A tyrosine on one of the target's helices, with leucine and methionine side chains nearby and acidic residues to one side, marks the site studied here. The target is an HPt domain-containing protein from Spirosoma, possibly just one domain of it, and the binder is a nanobody. All structures and outcomes come from computational prediction, so real binding may differ.

Target sequence: MTNVARELRVTGAGGGDPTERYQLLDIQFLTELYGDDKEYAACMLETFVDSVLPEFAVIHEQIQAQRWADVHPAIHKLRPTVLMVGLTHLEASLILLESLLFKQDQADRINAIWQDFYTTLQSQHPLLEAEWQRYLTTPNL

Starting nanobody: DVQLQASGGGSVQAGGSLRLSCVASQNISDMPIVGWYRQVPGSQRERVALIIYDKARAAGSVEGRFTISRDNAKNSIYLQMNNLKPEDSAVYYCRAIASGDYWGQGTQVTVSS

Residues are numbered sequentially along each chain, not by an antibody scheme. The tyrosine is the target's Tyr40, and the binder's CDR2 lies against it. Each variant is made from, and compared with, the best design so far, called the current lead.

What happens when the binder's Asp54 goes to Gly and Ala56 to Pro, both in CDR2?

Result: The pair is predicted to boost binding and becomes the current lead. Neither new residue touches the target steadily, but the binder's Lys55, between them, gains a hydrogen bond to target Thr47. Flexible glycine and rigid proline may reshape the loop, though their effects cannot be separated.

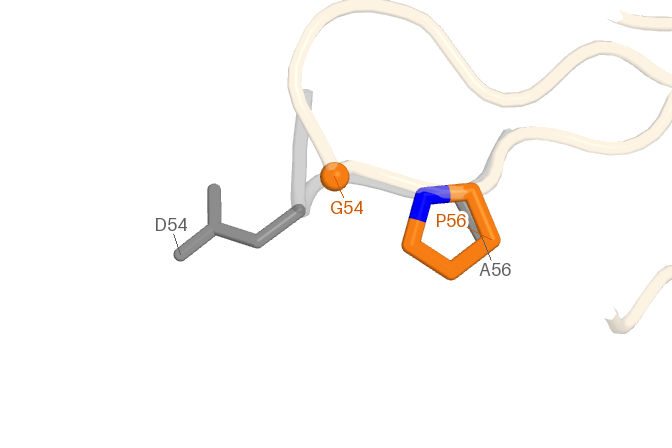
Binder Asp54 to Gly and Ala56 to Pro, with old side chains gray and new ones orange; target residues, blue in close-ups, are too distant to appear. Here and below, any dashes link polar atoms that lie close in one sampled model; the text counts only contacts that most of the models share.

How does Ile33 to Leu, in the binder's CDR1, fare?

Result: This mutation is predicted to diminish binding and is dropped. Leucine keeps the contact with target Met84 and adds target Leu33, but binder Asp30, Leu50 and Tyr53 lose contacts. Its different branching may nudge these residues out of place.

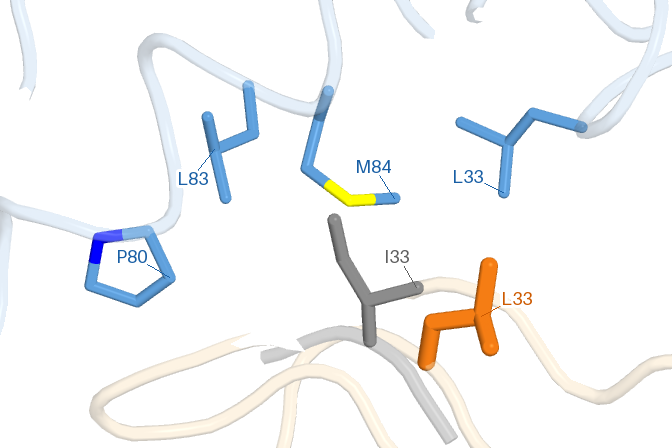
Binder Ile33 to Leu, with target Leu33, Pro80, Leu83 and Met84.

What does Arg95 to His do in the binder's CDR3?

Result: Predicted binding is about the same, and the current lead stays. The salt bridge to target Glu32 disappears, but the pose shifts and binder Arg47 forms one with target Glu39, which may compensate.

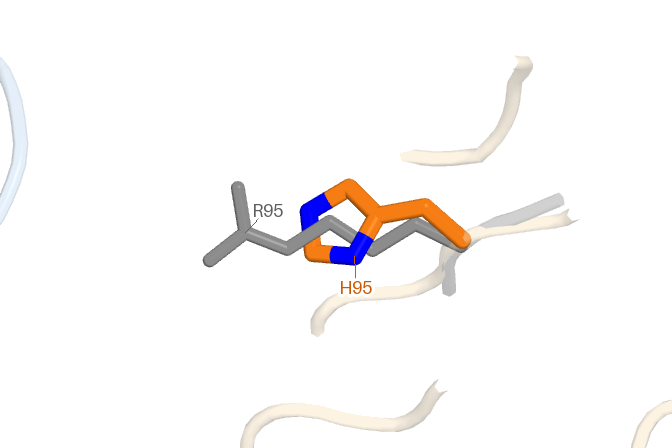
Binder Arg95 to His, with the old binder laid onto the new pose and no target residue close enough to draw.

What follows from combining Ile52 to Val in the binder's CDR2 with Ile97 to Glu in CDR3?

Result: Together they are predicted to diminish binding sharply, and are dropped. Ile52 had nestled among target Leu33, Tyr34, Tyr40, Met44 and Met84, and Ile97 against target Phe29. A charge beside that aromatic ring could be costly, but the variant has no reliable pose and neither mutation can be singled out.

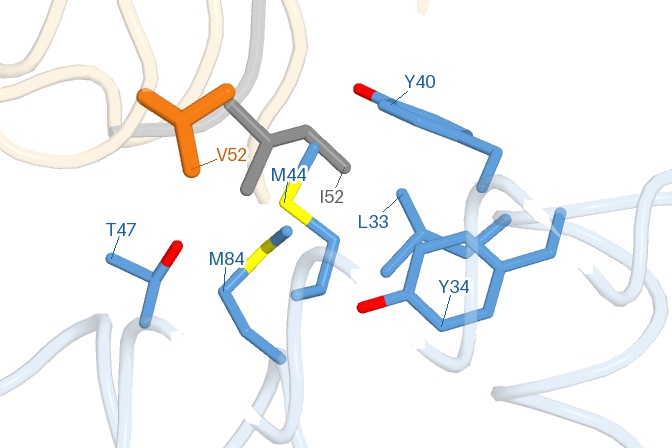
Binder Ile52 to Val, with target Leu33, Tyr34, Tyr40, Met44, Thr47 and Met84.

What is the effect of Lys55 to Trp in the binder's CDR2?

Result: Tryptophan is predicted to diminish binding greatly, so lysine stays. The backbone hydrogen bond to target Tyr40 and the contact with Met44 survive, but the bond to Thr47 and the contact with Cys43 go. Binder Tyr53 also loses its hydrogen bond to target Glu55. A slender chain with a polar tip seems to fit better than a broad ring.

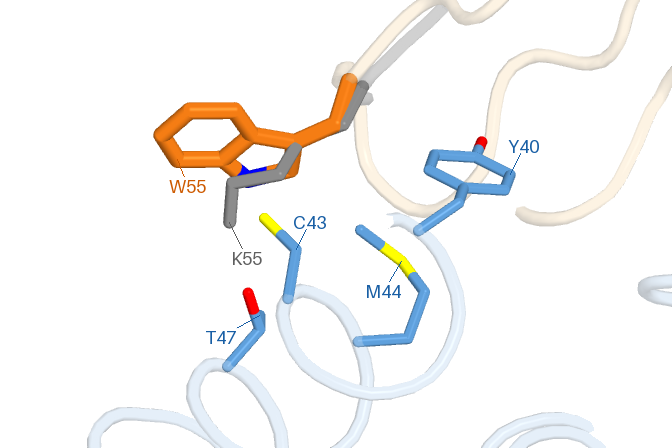
Binder Lys55 to Trp, with target Tyr40, Cys43, Met44 and Thr47.

And Arg57 to Tyr, in the same binder loop?

Result: This too is predicted to diminish binding severely, and is discarded. Arginine had rested on target Tyr40 and formed salt bridges with Asp37 and Glu39. The variant's pose is uncertain, but losing the positive charge at this acidic patch is a likely cause.

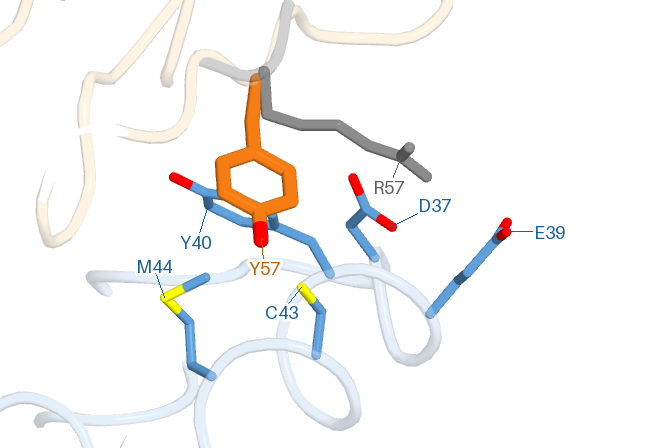
Binder Arg57 to Tyr, laid onto the earlier pose, with target Asp37, Glu39, Tyr40, Cys43 and Met44.

How does the binder respond to Ala98 to Val in CDR3?

Result: Predicted binding hardly changes, and alanine is retained. Both side chains only graze target Arg79, Pro80 and Glu91, so the extra bulk seems to find little use.

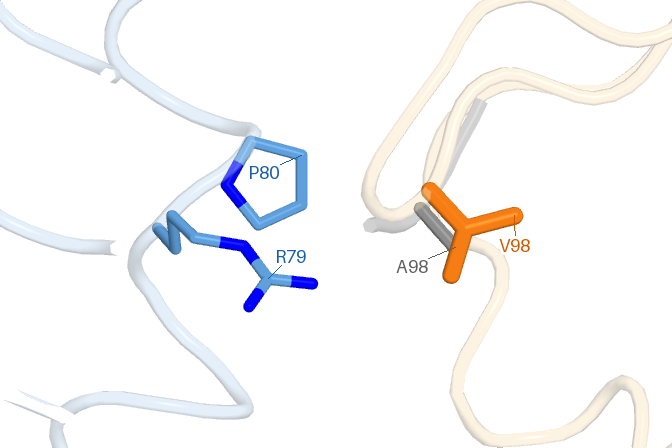
Binder Ala98 to Val, with target Arg79 and Pro80.

What comes of Pro32 to Val in the binder's CDR1?

Result: Valine is predicted to boost binding, and this variant becomes the current lead. It keeps proline's contact with target Pro80 and also reaches Thr81. Binder Ile33 now meets target Leu33, binder Tyr53 meets Met84, and binder Asp101 no longer sits near the like-charged target Glu32. The small branched side chain may let the surfaces settle together more snugly.

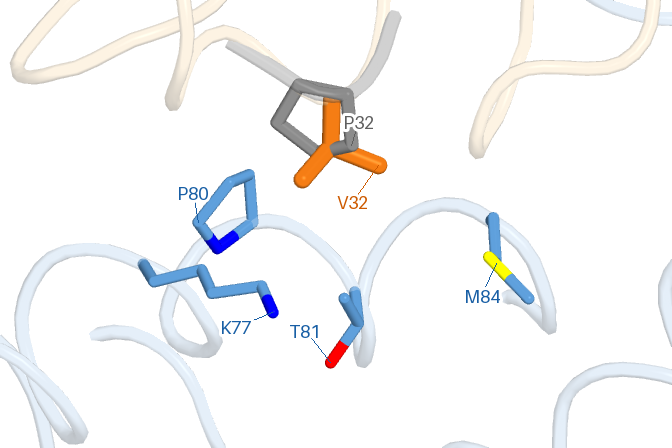
Binder Pro32 to Val, with target Lys77, Pro80, Thr81 and Met84.

What about Leu50 to Asp in the binder's CDR2?

Result: The mutation is predicted to diminish binding steeply and is not kept. Leucine had touched target Leu33 and Tyr40; aspartate reaches only Tyr40, and the pose shifts. Taking a carboxylate out of water to face hydrophobic side chains is probably costly.

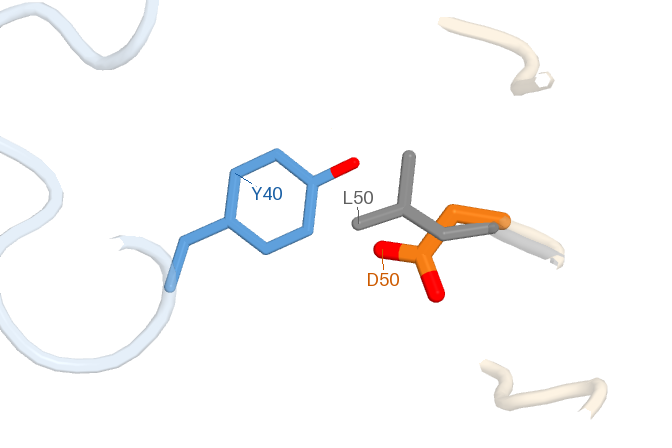
Binder Leu50 to Asp, with the old binder laid onto the new pose and target Tyr40 drawn.

How does Ile52 to Ala in the binder compare?

Result: Predicted binding holds roughly level, so the current lead stands. Alanine gives up target Leu33, Tyr34 and Met84, yet keeps Tyr40, Met44 and the backbone hydrogen bond to Tyr40. Binder Leu50 picks up target Tyr34 and binder Arg47 pairs with target Asp37, perhaps offsetting the loss.

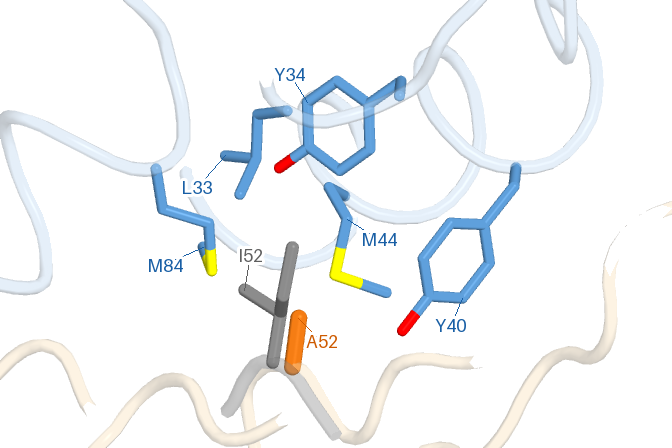
Binder Ile52 to Ala, with target Leu33, Tyr34, Tyr40, Met44 and Met84.

What does Ser99 to Asn bring to the binder's CDR3?

Result: There is little predicted difference, and serine remains. Either residue merely brushes target Arg79. Binder Asp101 comes near target Glu32 again, without evident cost.

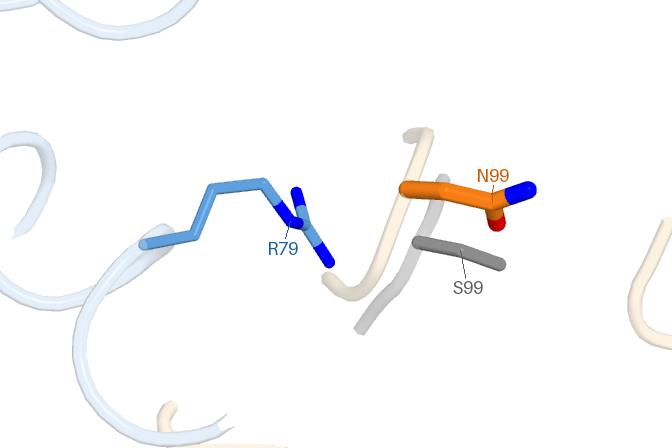
Binder Ser99 to Asn, with target Arg79.

What happens with Ile51 to Glu in the binder's CDR2?

Result: Glutamate is predicted to boost binding and is carried forward in the current lead. Like isoleucine, it makes only glancing contact with target Tyr40, so the contacts do not explain the gain.

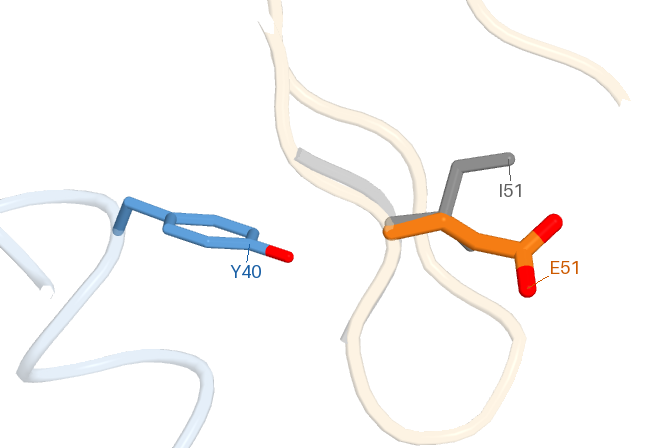
Binder Ile51 to Glu, with target Tyr40.

Where does Arg95 to Thr leave the binder?

Result: Threonine is predicted to diminish binding, and arginine stays. The salt bridge to target Glu32 is lost, as with histidine, but this time nothing replaces it. The bridge therefore seems useful unless other contacts compensate.

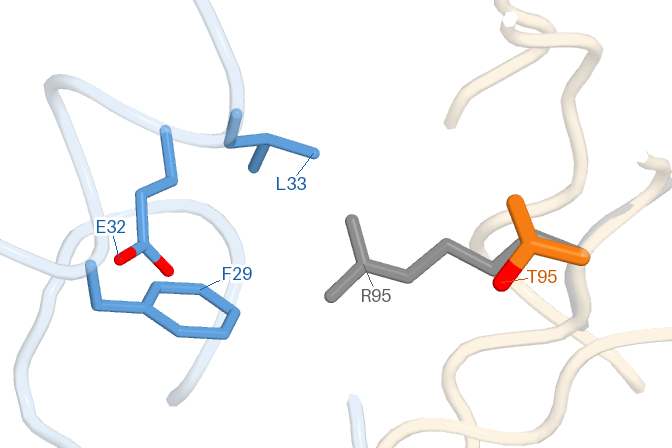
Binder Arg95 to Thr, with target Phe29, Glu32 and Leu33.

How do the binder mutations Val32 to Asp and Leu50 to Phe work together?

Result: They are predicted to diminish binding drastically, and both are dropped. No dependable pose emerges. Aspartate would bring charge to target Pro80 and Thr81, while phenylalanine might crowd target Leu33 and Tyr40; either or both could be responsible.

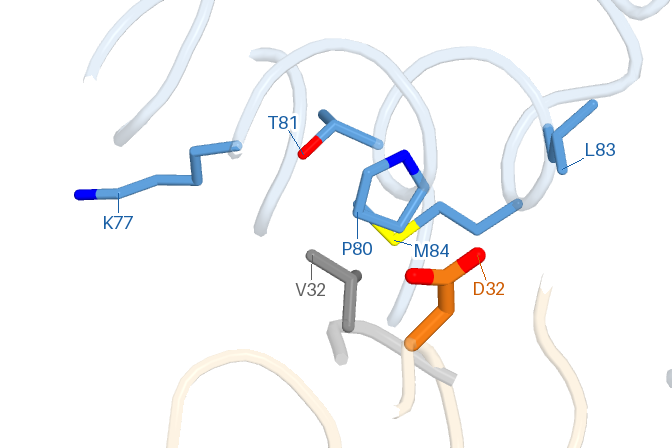
Binder Val32 to Asp, with target Lys77, Pro80, Thr81, Leu83 and Met84.

What does Ile52 to Tyr do in the binder?

Result: The larger residue is predicted to diminish binding heavily and is set aside. The pose shifts, and the ring lies against target Met44, Thr47, Val52, Thr81 and Met84. Contacts with target Leu33, Tyr34 and Tyr40 vanish, including the backbone hydrogen bond. Since alanine is tolerated, this pocket seems to forgive spare room more readily than excess bulk.

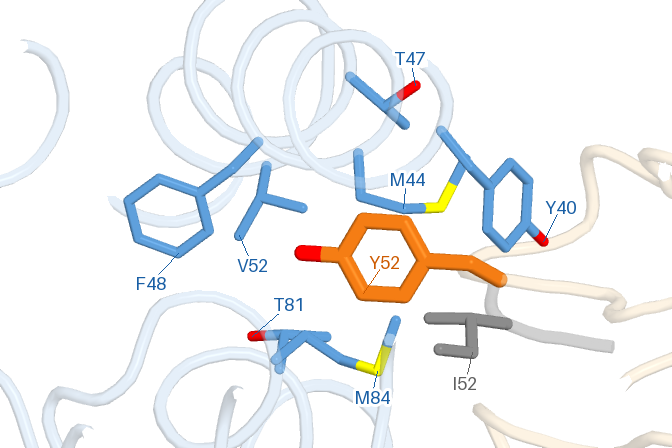
Binder Ile52 to Tyr, with target Tyr40, Met44, Thr47, Phe48, Val52, Thr81 and Met84.

How does Val32 to Thr fare in the binder's CDR1?

Result: Predicted binding is essentially unchanged, and valine is kept. Threonine still touches target Pro80, though no longer Thr81. Its similar branched shape may matter more than that contact.

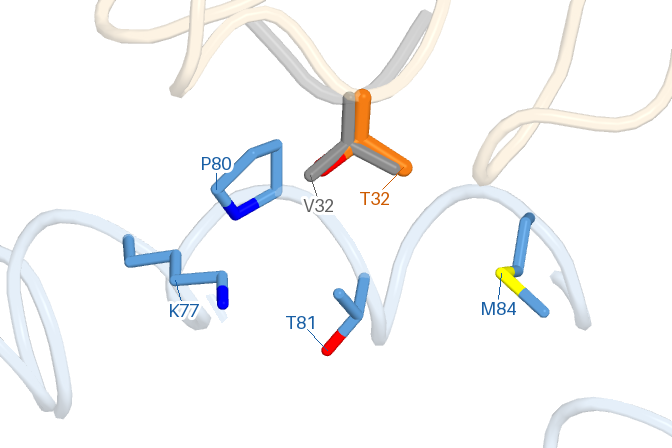
Binder Val32 to Thr, with target Lys77, Pro80, Thr81 and Met84.

The best design overall carries Pro32 to Val, Ile51 to Glu, Asp54 to Gly and Ala56 to Pro. It is predicted to bind far better than the starting nanobody, with a confidently modelled interface.

Final nanobody: DVQLQASGGGSVQAGGSLRLSCVASQNISDMVIVGWYRQVPGSQRERVALEIYGKPRAAGSVEGRFTISRDNAKNSIYLQMNNLKPEDSAVYYCRAIASGDYWGQGTQVTVSS

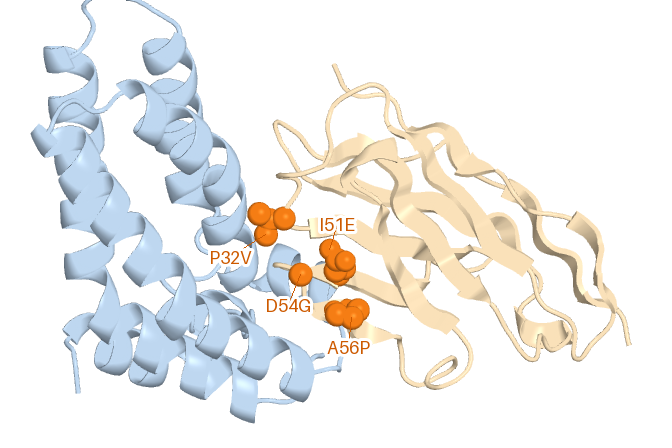
The final complex, with the target pale blue, the binder pale orange and the mutated side chains as orange spheres.

Against this target, the predictions favor a CDR2 fitted closely around Tyr40. The binder's position 50 suits hydrophobic leucine, and position 52 an aliphatic residue no larger than isoleucine. Backbone hydrogen bonds from binder residues 52 and 55 hold target Tyr40, while Lys55 reaches target Thr47 and Tyr53 bonds to target Glu55. Gly54 with Pro56, and Glu51, are favored despite little direct contact.

Around this core, the predictions favor binder Arg57 facing target Asp37 and Glu39, and Arg95 facing target Glu32. In the binder's CDR1, they prefer a small branched residue at 32, over target Pro80, and isoleucine to leucine at 33. They disfavor aspartate at binder position 50, the aromatic rings tried at 52, 55 and 57, and giving up a salt bridge with nothing in return.